Problems in nanobody design against a DUF484 family protein

The target is a DUF484 family protein from Robiginitomaculum sp.: MSEEHSAAIINLDSAARLRLEGKVRRLAMERDALIQTMRTNHASTAQIHGAVLALVDARDLGMLDQRLAGHVRQSLGADVLRVLVEGLQSPDHTRAIQGAPKGLVLRVMDGHNERLGPCQAYGPDVFGTEAEALRSEMLIRINVRGREGLFALGSRDRLTYRPDHGTDLAAFLARVVERLVAAWAPA

The starting nanobody, numbered sequentially along its chain: QVQLQESGGGSVQAGGSLTLSCAASGYTSFIIGMGWFRQAPGKENEGVAAINFFNGITTYADSVKGRFTISRDNAKDTVYLRMNSLKPEDTAIYYCASYSFDLDELGFLVYWGQGTQVTVSS

Computed backbone of the complex, before any changes:
């Protein structure tokens, strides 16, 4: 009995097993590809993953602020990002997370949950000294342990935030942010 | 958590049509996309169609392209699967699934419905 016949028999058994394993892997990959369509087939979905990971990995308020002002802002294509919370004192050395006087959100949002468009006269109340350079904005109401708040994006380009644009990504991140800020905000 | 409720299953003759719907609910989750999967008796679960909620892009399994259409009601977290030119090999339990970020778990999860039976007679 030659080694070639034994090798051929072993190869046939191995080939059949490899074909079955290949089919199972292909079917699993087809299922996974459809799930990938739901989660990662577009740049906006990848932006969500990166921004969420940057936020949930922050270990304190200062790191959260740095991630908001840097990576999250950049992922959203904003020149300025602010998170305002009424009745909260502004933390030392933060750039994004700031306190706001009571009533600001009502005055700025006028009952709307979201606003997009050209920057308005209240710009300095929302964006501070950077307001002068901004031309368009996206504003989303948030709630931090019952305090009114604002997730605010500003752009130097008038066409970045237009009233007919969607807010789904920023609104989602605003929901994540309001929960994370609540975890570190004073009671 | 996302809760998914399928409806619209049933029996139909080959060549007929059915439309499935899946309503999603859940205050602590943000849906990234939804899709339909199916499992025939003795076969593995296979993807049928999916839609991304941010850009509206859809994907279909080769076996259903041109016959099935997935769509979303933009005002609701509801998706539909319109199934035309049904064949006996489309007989399966159809499951709705969502890819979501769960705000309580702070993570990305896939949620599954309970399934709805579709039977296509020769």
């Amino acid at each position: 009995m030659s080694e070639e016949h034994s090798a051929a028999i072993i190869n046939l058994d191995s080939a059949a097993r490899l074909r079955l394993e290949g089919k199972v892997r292909r079917l699993a990959m087809e299922r996974d590809a459809l799930i990938q369509t739901m989660r990662t087939n577009h740049a906006s979905t990848a932006q969500i993953h990166g921004a969420v990971l940057a936020l949930v990995d922050a270990r304190d308020l200062g790191m959260l602020d740095q991630r908001l002002a840097g990576h999250v802002r950049q992922s959203l294509g904003a020149d300025v990002l602010r998170v305002l919370v009424e009745g909260l004192q502004s933390p030392d050395h933060t750039r994004a997370i700031q306190g706001a006087p009571k009533g600001l959100v009502l005055r700025v949002m006028d009952g709307h949950n979201e606003r997009l468009g050209p920057c308005q006269a209240y710009g300095p109340d929302v964006f501070g000294t950077e307001a002068e350079a901004l031309r368009s904005e996206m504003l989303i109401r948030i709630n931090v342990r019952g305090r009114e708040g604002l997730f605010a994006l500003g752009s130097r380009d008038r066409l970045t935030y237009r009233p007919d644009h969607g807010t789904d990504l920023a609104a989602f991140l605003a929901r994540v942010v309001e929960r994370l800020v609540a975890a570190w905000a004073p009671a | 958590q996302v809760q998914l409720q399928e409806s619209g299953g049933g029996s139909v003759q080959a060549g007929g049509s059915l439309t499935l719907s899946c309503a999603a609910s859940g205050y602590t989750s943000f849906i990234i996309g939804m899709g339909w999967f199916r499992q025939a008796p003795g076969k593995e679960n296979e993807g049928v169609a999916a839609i991304n909620f941010f850009n509206g892009i859809t994907t279909y399994a080769d076996s259903v392209k041109g016959r099935f259409t997935i769509s979303r009601d933009n005002a609701k977290d509801t998706v539909y699967l319109r199934m035309n030119s049904l064949k006996p090999e489309d007989t399966a339990i159809y499951y709705c699934a969502s890819y979501s970020f769960d705000l309580d778990e702070l993570g990305f999860l896939v949620y599954w419905g309970q399934g709805t039976q579709v039977t296509v007679s020769s």

Every structure here is computed, and each effect reflects a model's assessment of the interface rather than a measurement.

Problem. The starting binder, our first parent, has no reliably modelled pose, so its contacts are unknown. Does G35N/F101M, in CDR1 and CDR3, give it better predicted affinity?

Solution. No, poorer predicted affinity. Placement stays uncertain, and neither replacement can be singled out. The parent stands.

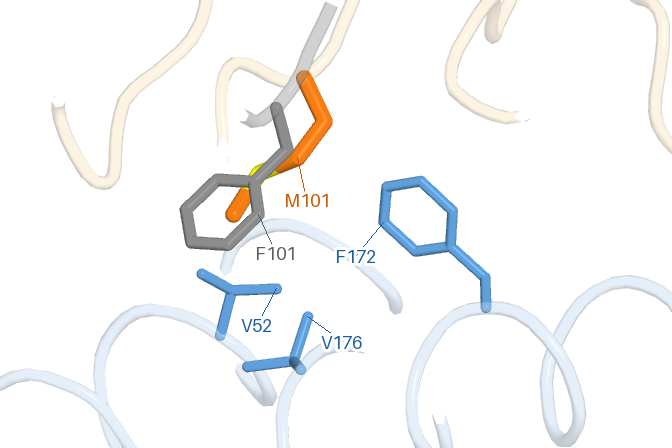
F101M near target V52, F172 and V176, with the old side chain gray, the new one orange and target residues blue. These views use one predicted model apiece and draw its polar contacts as dashes; only those that persist from model to model count as bonds in the text.

Problem. Binder L103, in CDR3, has no established partner. Tell me if L103G, which removes its side chain, compromises predicted binding.

Solution. Yes, predicted binding is compromised. Glycine may loosen the loop, but there is no trustworthy pose to check. The replacement is dropped.

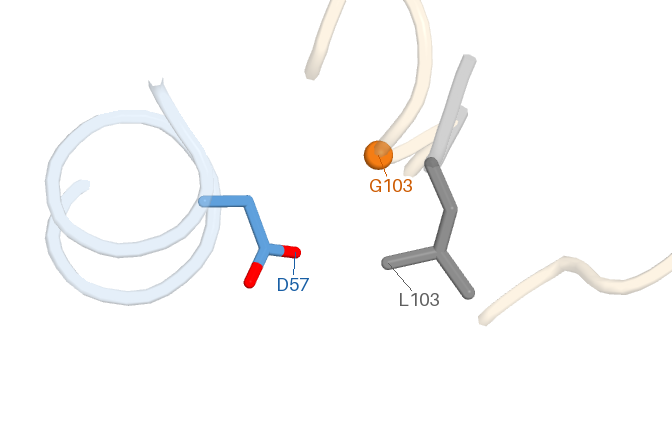
L103G near target D57, with the old binder overlaid on the new pose.

Problem. Does L103K, a positive charge at the same position, confer improved recognition of the target in the model?

Solution. No, predicted recognition worsens. The pose remains unresolved, and the leucine stays.

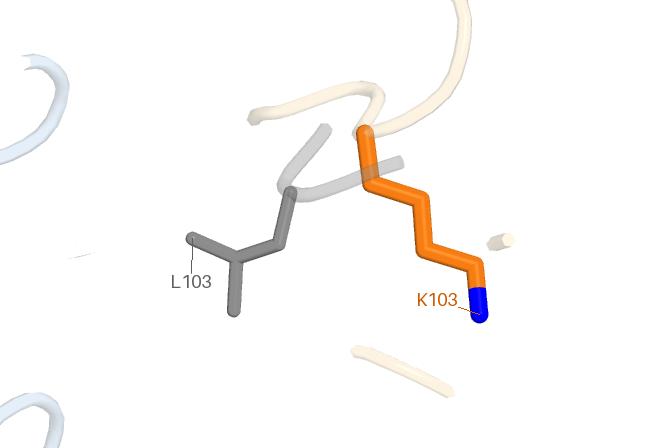
L103K, with the old binder overlaid on the new pose and no target residue close enough to draw.

Problem. L103E/L106D makes two CDR3 leucines acidic, neither with known contacts. For predicted binding, is this an upgrade or a downgrade?

Solution. A downgrade, again without dependable contacts. These three designs together suggest that position 103 prefers a hydrophobic side chain, although L106D may contribute here. The parent is unchanged.

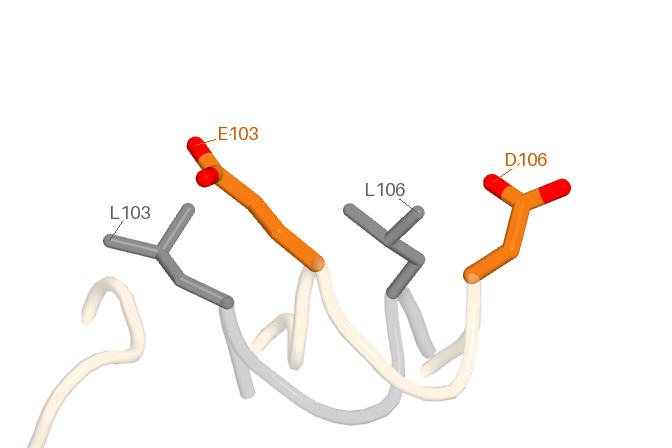
L103E/L106D, with the old binder overlaid on the new pose and no target residue near enough to show.

Problem. G33K/F108W adds a charge to CDR1 and enlarges a ring in CDR3, at positions whose partners are undetermined. Does it give better predicted affinity than the parent has?

Solution. No, poorer predicted affinity. No clear pose emerges to explain why, and both replacements are discarded.

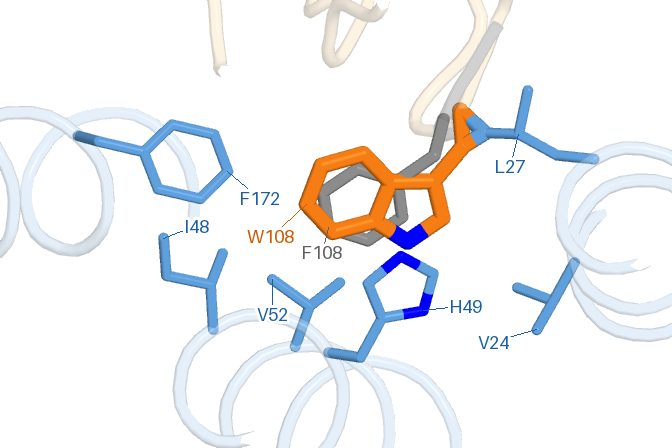
F108W near target V24, L27, I48, H49, V52 and F172, with the old binder overlaid on the new pose.

Problem. Binder F30, in CDR1, also lacks assigned contacts. Tell me if F30V compromises predicted binding.

Solution. It doesn't; it greatly strengthens predicted binding. The binder now adopts a well-defined pose on the target's helices, with V30 against target F172. Perhaps the larger ring crowded this spot, whereas valine offers a hydrophobic contact that fits. This design becomes the parent.

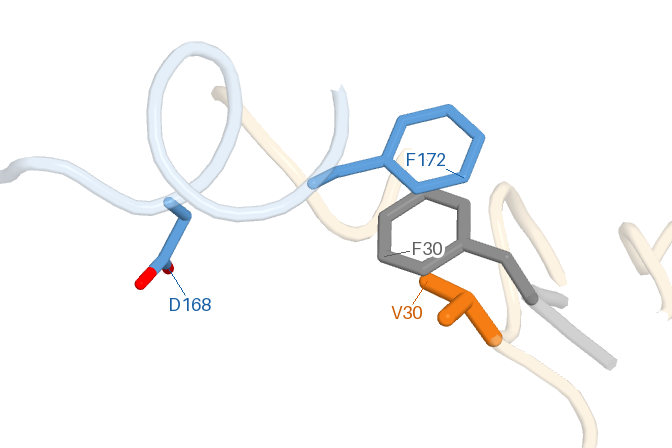
F30V beside target D168 and F172.

Problem. Binder F101 nestles among target V52, V56, F172 and V176. Does F101L confer improved recognition in the model?

Solution. No, predicted recognition worsens sharply, and the pose becomes uncertain. Leucine is hydrophobic too, so this patch probably needs the breadth and flat shape of the ring. F101 is retained.

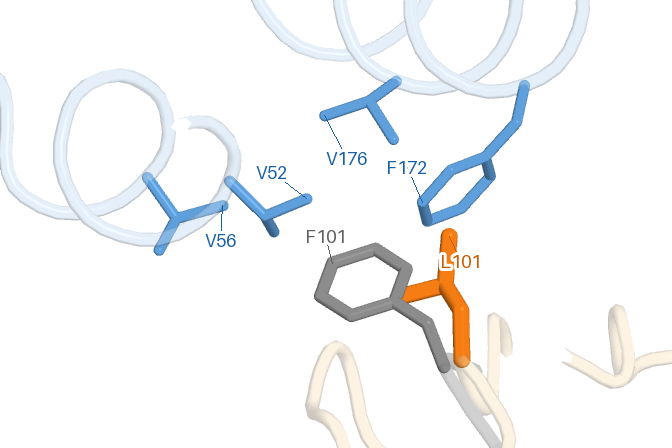
F101L overlaid on the parent's pose, with target V52, V56, F172 and V176.

Problem. In CDR2, I57 rests on target H42 and hydrogen-bonds to it through backbone, while T58 grazes it. In CDR3, Y99 lies against target I35 and M38 and hydrogen-bonds to H49, and F108 covers target H49, V52 and L53. For predicted binding, is I57Y/T58H/Y99S/F108H an upgrade or a downgrade?

Solution. A large downgrade, with no reliable pose. Lost hydrophobic packing is a plausible cause, but the four replacements cannot be separated. None is kept.

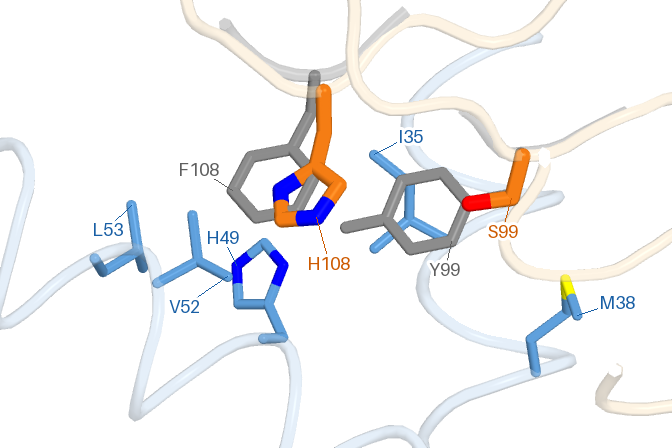
Y99S and F108H overlaid on the parent's pose, with target I35, M38, H49, V52 and L53.

Problem. Binder N52 hydrogen-bonds to target T45, and binder F54 sits against target I48, D168, L169 and F172. Binder L103 lies along target R175, V176 and R179, with a backbone hydrogen bond to R179, which binder L106 also touches. Does N52L/F54M/L103F/L106G give better predicted affinity?

Solution. No, far poorer predicted affinity, and the binder's placement is lost. Leucine cannot make the asparagine's side-chain hydrogen bond, and three packing residues change shape, so any of them could be responsible. The parent stands.

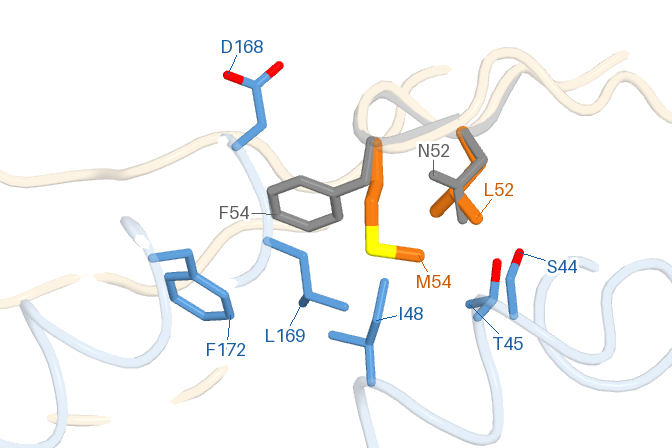
F54M and N52L overlaid on the parent's pose, with target S44, T45, I48, D168, L169 and F172.

Problem. F108Y adds a hydroxyl to the binder ring covering target H49, V52 and L53. Tell me if it compromises predicted binding.

Solution. Yes, predicted binding is compromised. Y108 hydrogen-bonds to target H49 and still touches H49 and V52, but leaves L53. Elsewhere, binder I32 reaches target F172, binder A50 meets target M38, and binder D104 forms a salt bridge with target R179. These gains do not explain the decline; possibly the hydroxyl spoils the fit against L53. Phenylalanine stays.

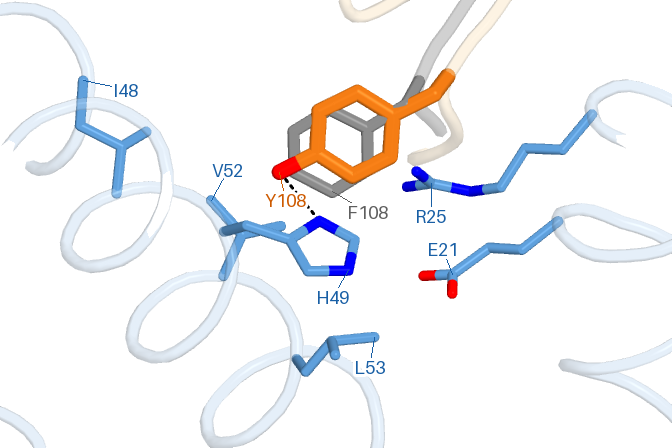
F108Y among target E21, R25, I48, H49, V52 and L53.

Problem. Does F108L, which puts a branched aliphatic side chain in place of that same ring, confer improved recognition in the model?

Solution. No, predicted recognition worsens greatly and the replacement is rejected. Tyrosine preserved a defined pose and leucine does not, suggesting that ring shape matters as well as hydrophobicity.

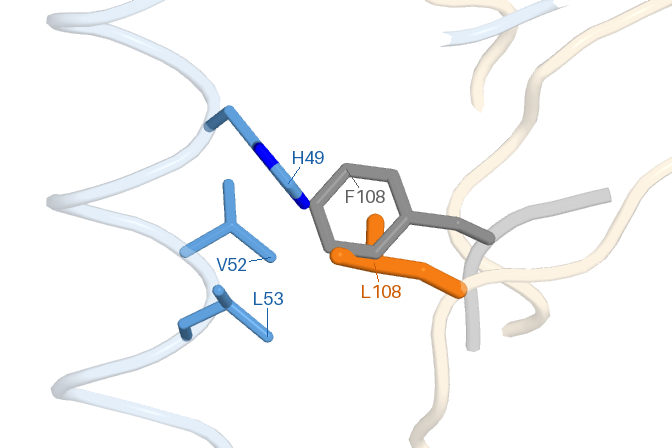
F108L beside target H49, V52 and L53.

Problem. Binder I32 touches target I48, binder I57 holds target H42, and binder F101 and F108 cover the hydrophobic surface around target V52. For predicted binding, is I32T/I57V/F101A/F108N an upgrade or a downgrade?

Solution. A steep downgrade, leaving no credible pose. Removing both rings is the likely cause, since replacing either alone with leucine was already very costly. The parent is kept.

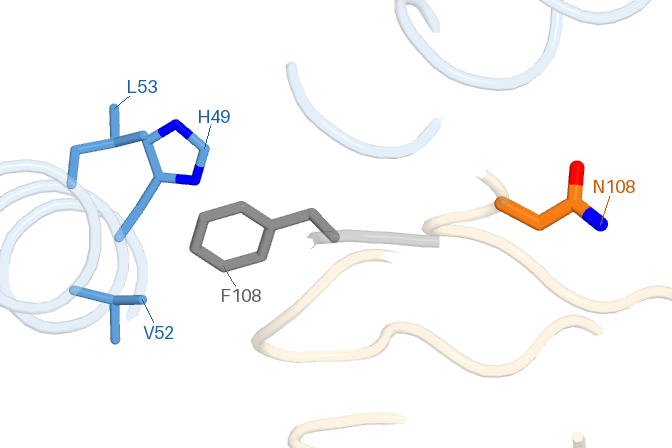
F108N overlaid on the parent's pose, with target H49, V52 and L53.

Problem. Binder M34 brushes target M38, and binder T59 touches target N41 and H42. Binder Y99 contacts target I35, M38 and H49, while binder G107 has no consistent partner. Does M34E/T59P/Y99E/G107K give better predicted affinity?

Solution. Yes, better predicted affinity, in a shifted pose. E99 keeps the contact with M38 and the hydrogen bond to H49, P59 meets target S44, and E34 and K107 make no lasting target contact. Binder N52 now hydrogen-bonds to the backbone of target S44 instead of to T45. Binder F37 leaves target L34, and binder N55 loses its hydrogen bond to S44. These contacts offer no clear explanation, although position 99 evidently can do without a ring. All four replacements enter the new parent.

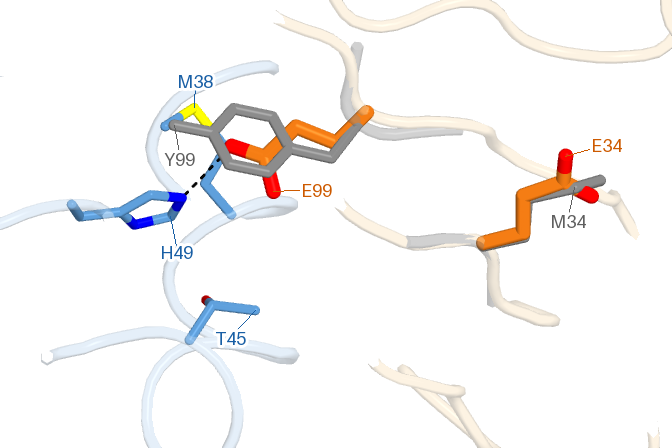
Y99E and M34E near target M38, T45 and H49, with the old binder overlaid on the new pose.

Problem. In this parent, binder L103 lies along target R175, V176 and R179, with a backbone hydrogen bond to R179. Tell me if L103G compromises predicted binding here.

Solution. Yes, predicted binding is severely compromised, and the pose is no longer defined. Leucine probably packs against the valine and the arginines' hydrocarbon stems while steadying the backbone for its hydrogen bond. Glycine would do neither, and L103 remains.

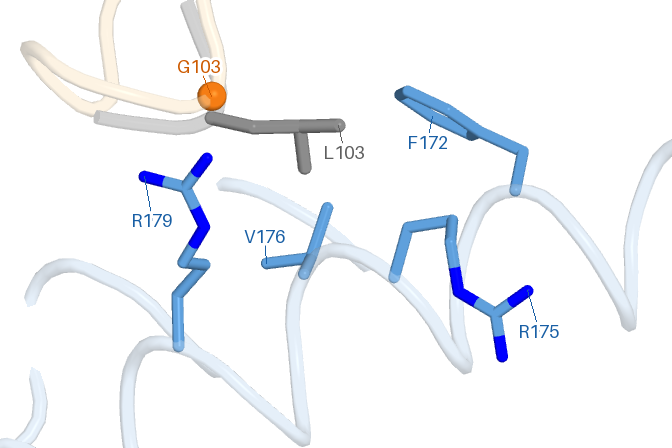
L103G near target F172, R175, V176 and R179.

Problem. Binder G33 has no persistent target contact, and binder P59 touches target S44. Does G33F/P59T confer improved recognition in the model?

Solution. Yes, predicted recognition improves, and the pose moves again. F33 settles against target I35, M38 and T45, and the restored T59 touches target H42. Binder F37 gains target L34, I35 and M38, while binder N52 loses its bond to the S44 backbone. The new ring plausibly fills unused hydrophobic space, but its effect is not separated from that of P59T. Both are kept.

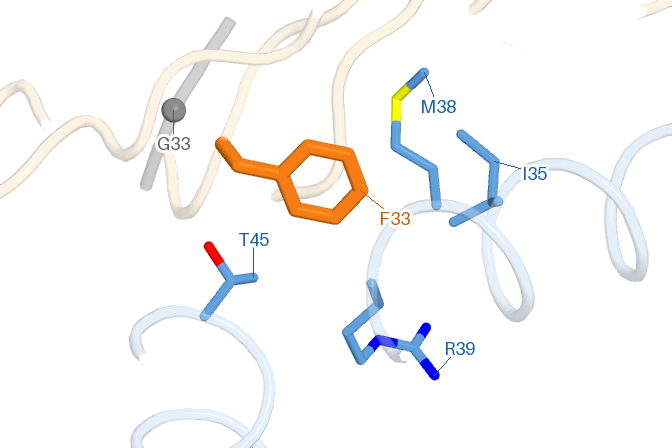
G33F among target I35, M38, R39 and T45.

The best design overall carries F30V/G33F/M34E/Y99E/G107K and is predicted to bind far better than the start: QVQLQESGGGSVQAGGSLTLSCAASGYTSVIIFEGWFRQAPGKENEGVAAINFFNGITTYADSVKGRFTISRDNAKDTVYLRMNSLKPEDTAIYYCASESFDLDELKFLVYWGQGTQVTVSS

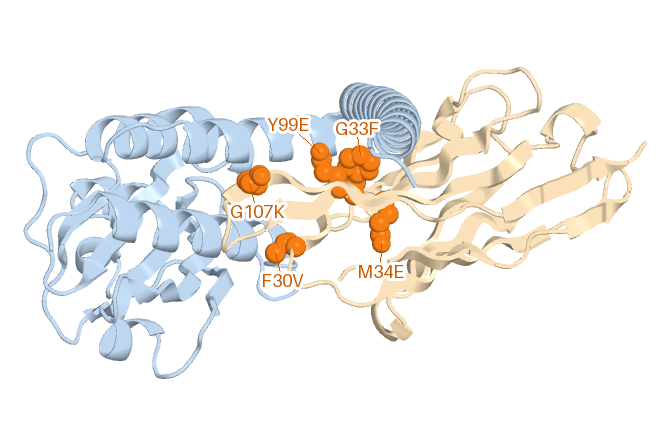
The final complex, with the target pale blue, the binder pale orange and side chains that differ from the start as orange spheres.

The predictions favor hydrophobic side chains fitted closely to this target's helices. The best-supported binder choices are valine at 30 against target F172, phenylalanine at 101 over V52, V56, F172 and V176, phenylalanine at 108 over H49, V52 and L53, and leucine at 103 along R175, V176 and R179.

Other features of the final model were never tested alone. Binder F54 covers target I48, L169 and F172, while binder F33 and framework residues F37 and W112 share the patch formed by target L34, I35 and M38. Among polar contacts, binder N52 hydrogen-bonds to target S44 and T45, binder I57 makes a backbone hydrogen bond to target H42, and binder E99 now forms a salt bridge with target R39.

The predictions argue against phenylalanine at binder position 30, glycine or charge at 103, and loss of the ring at 101 or 108. Even adding a hydroxyl at 108 is disfavored, despite the hydrogen bond it gains.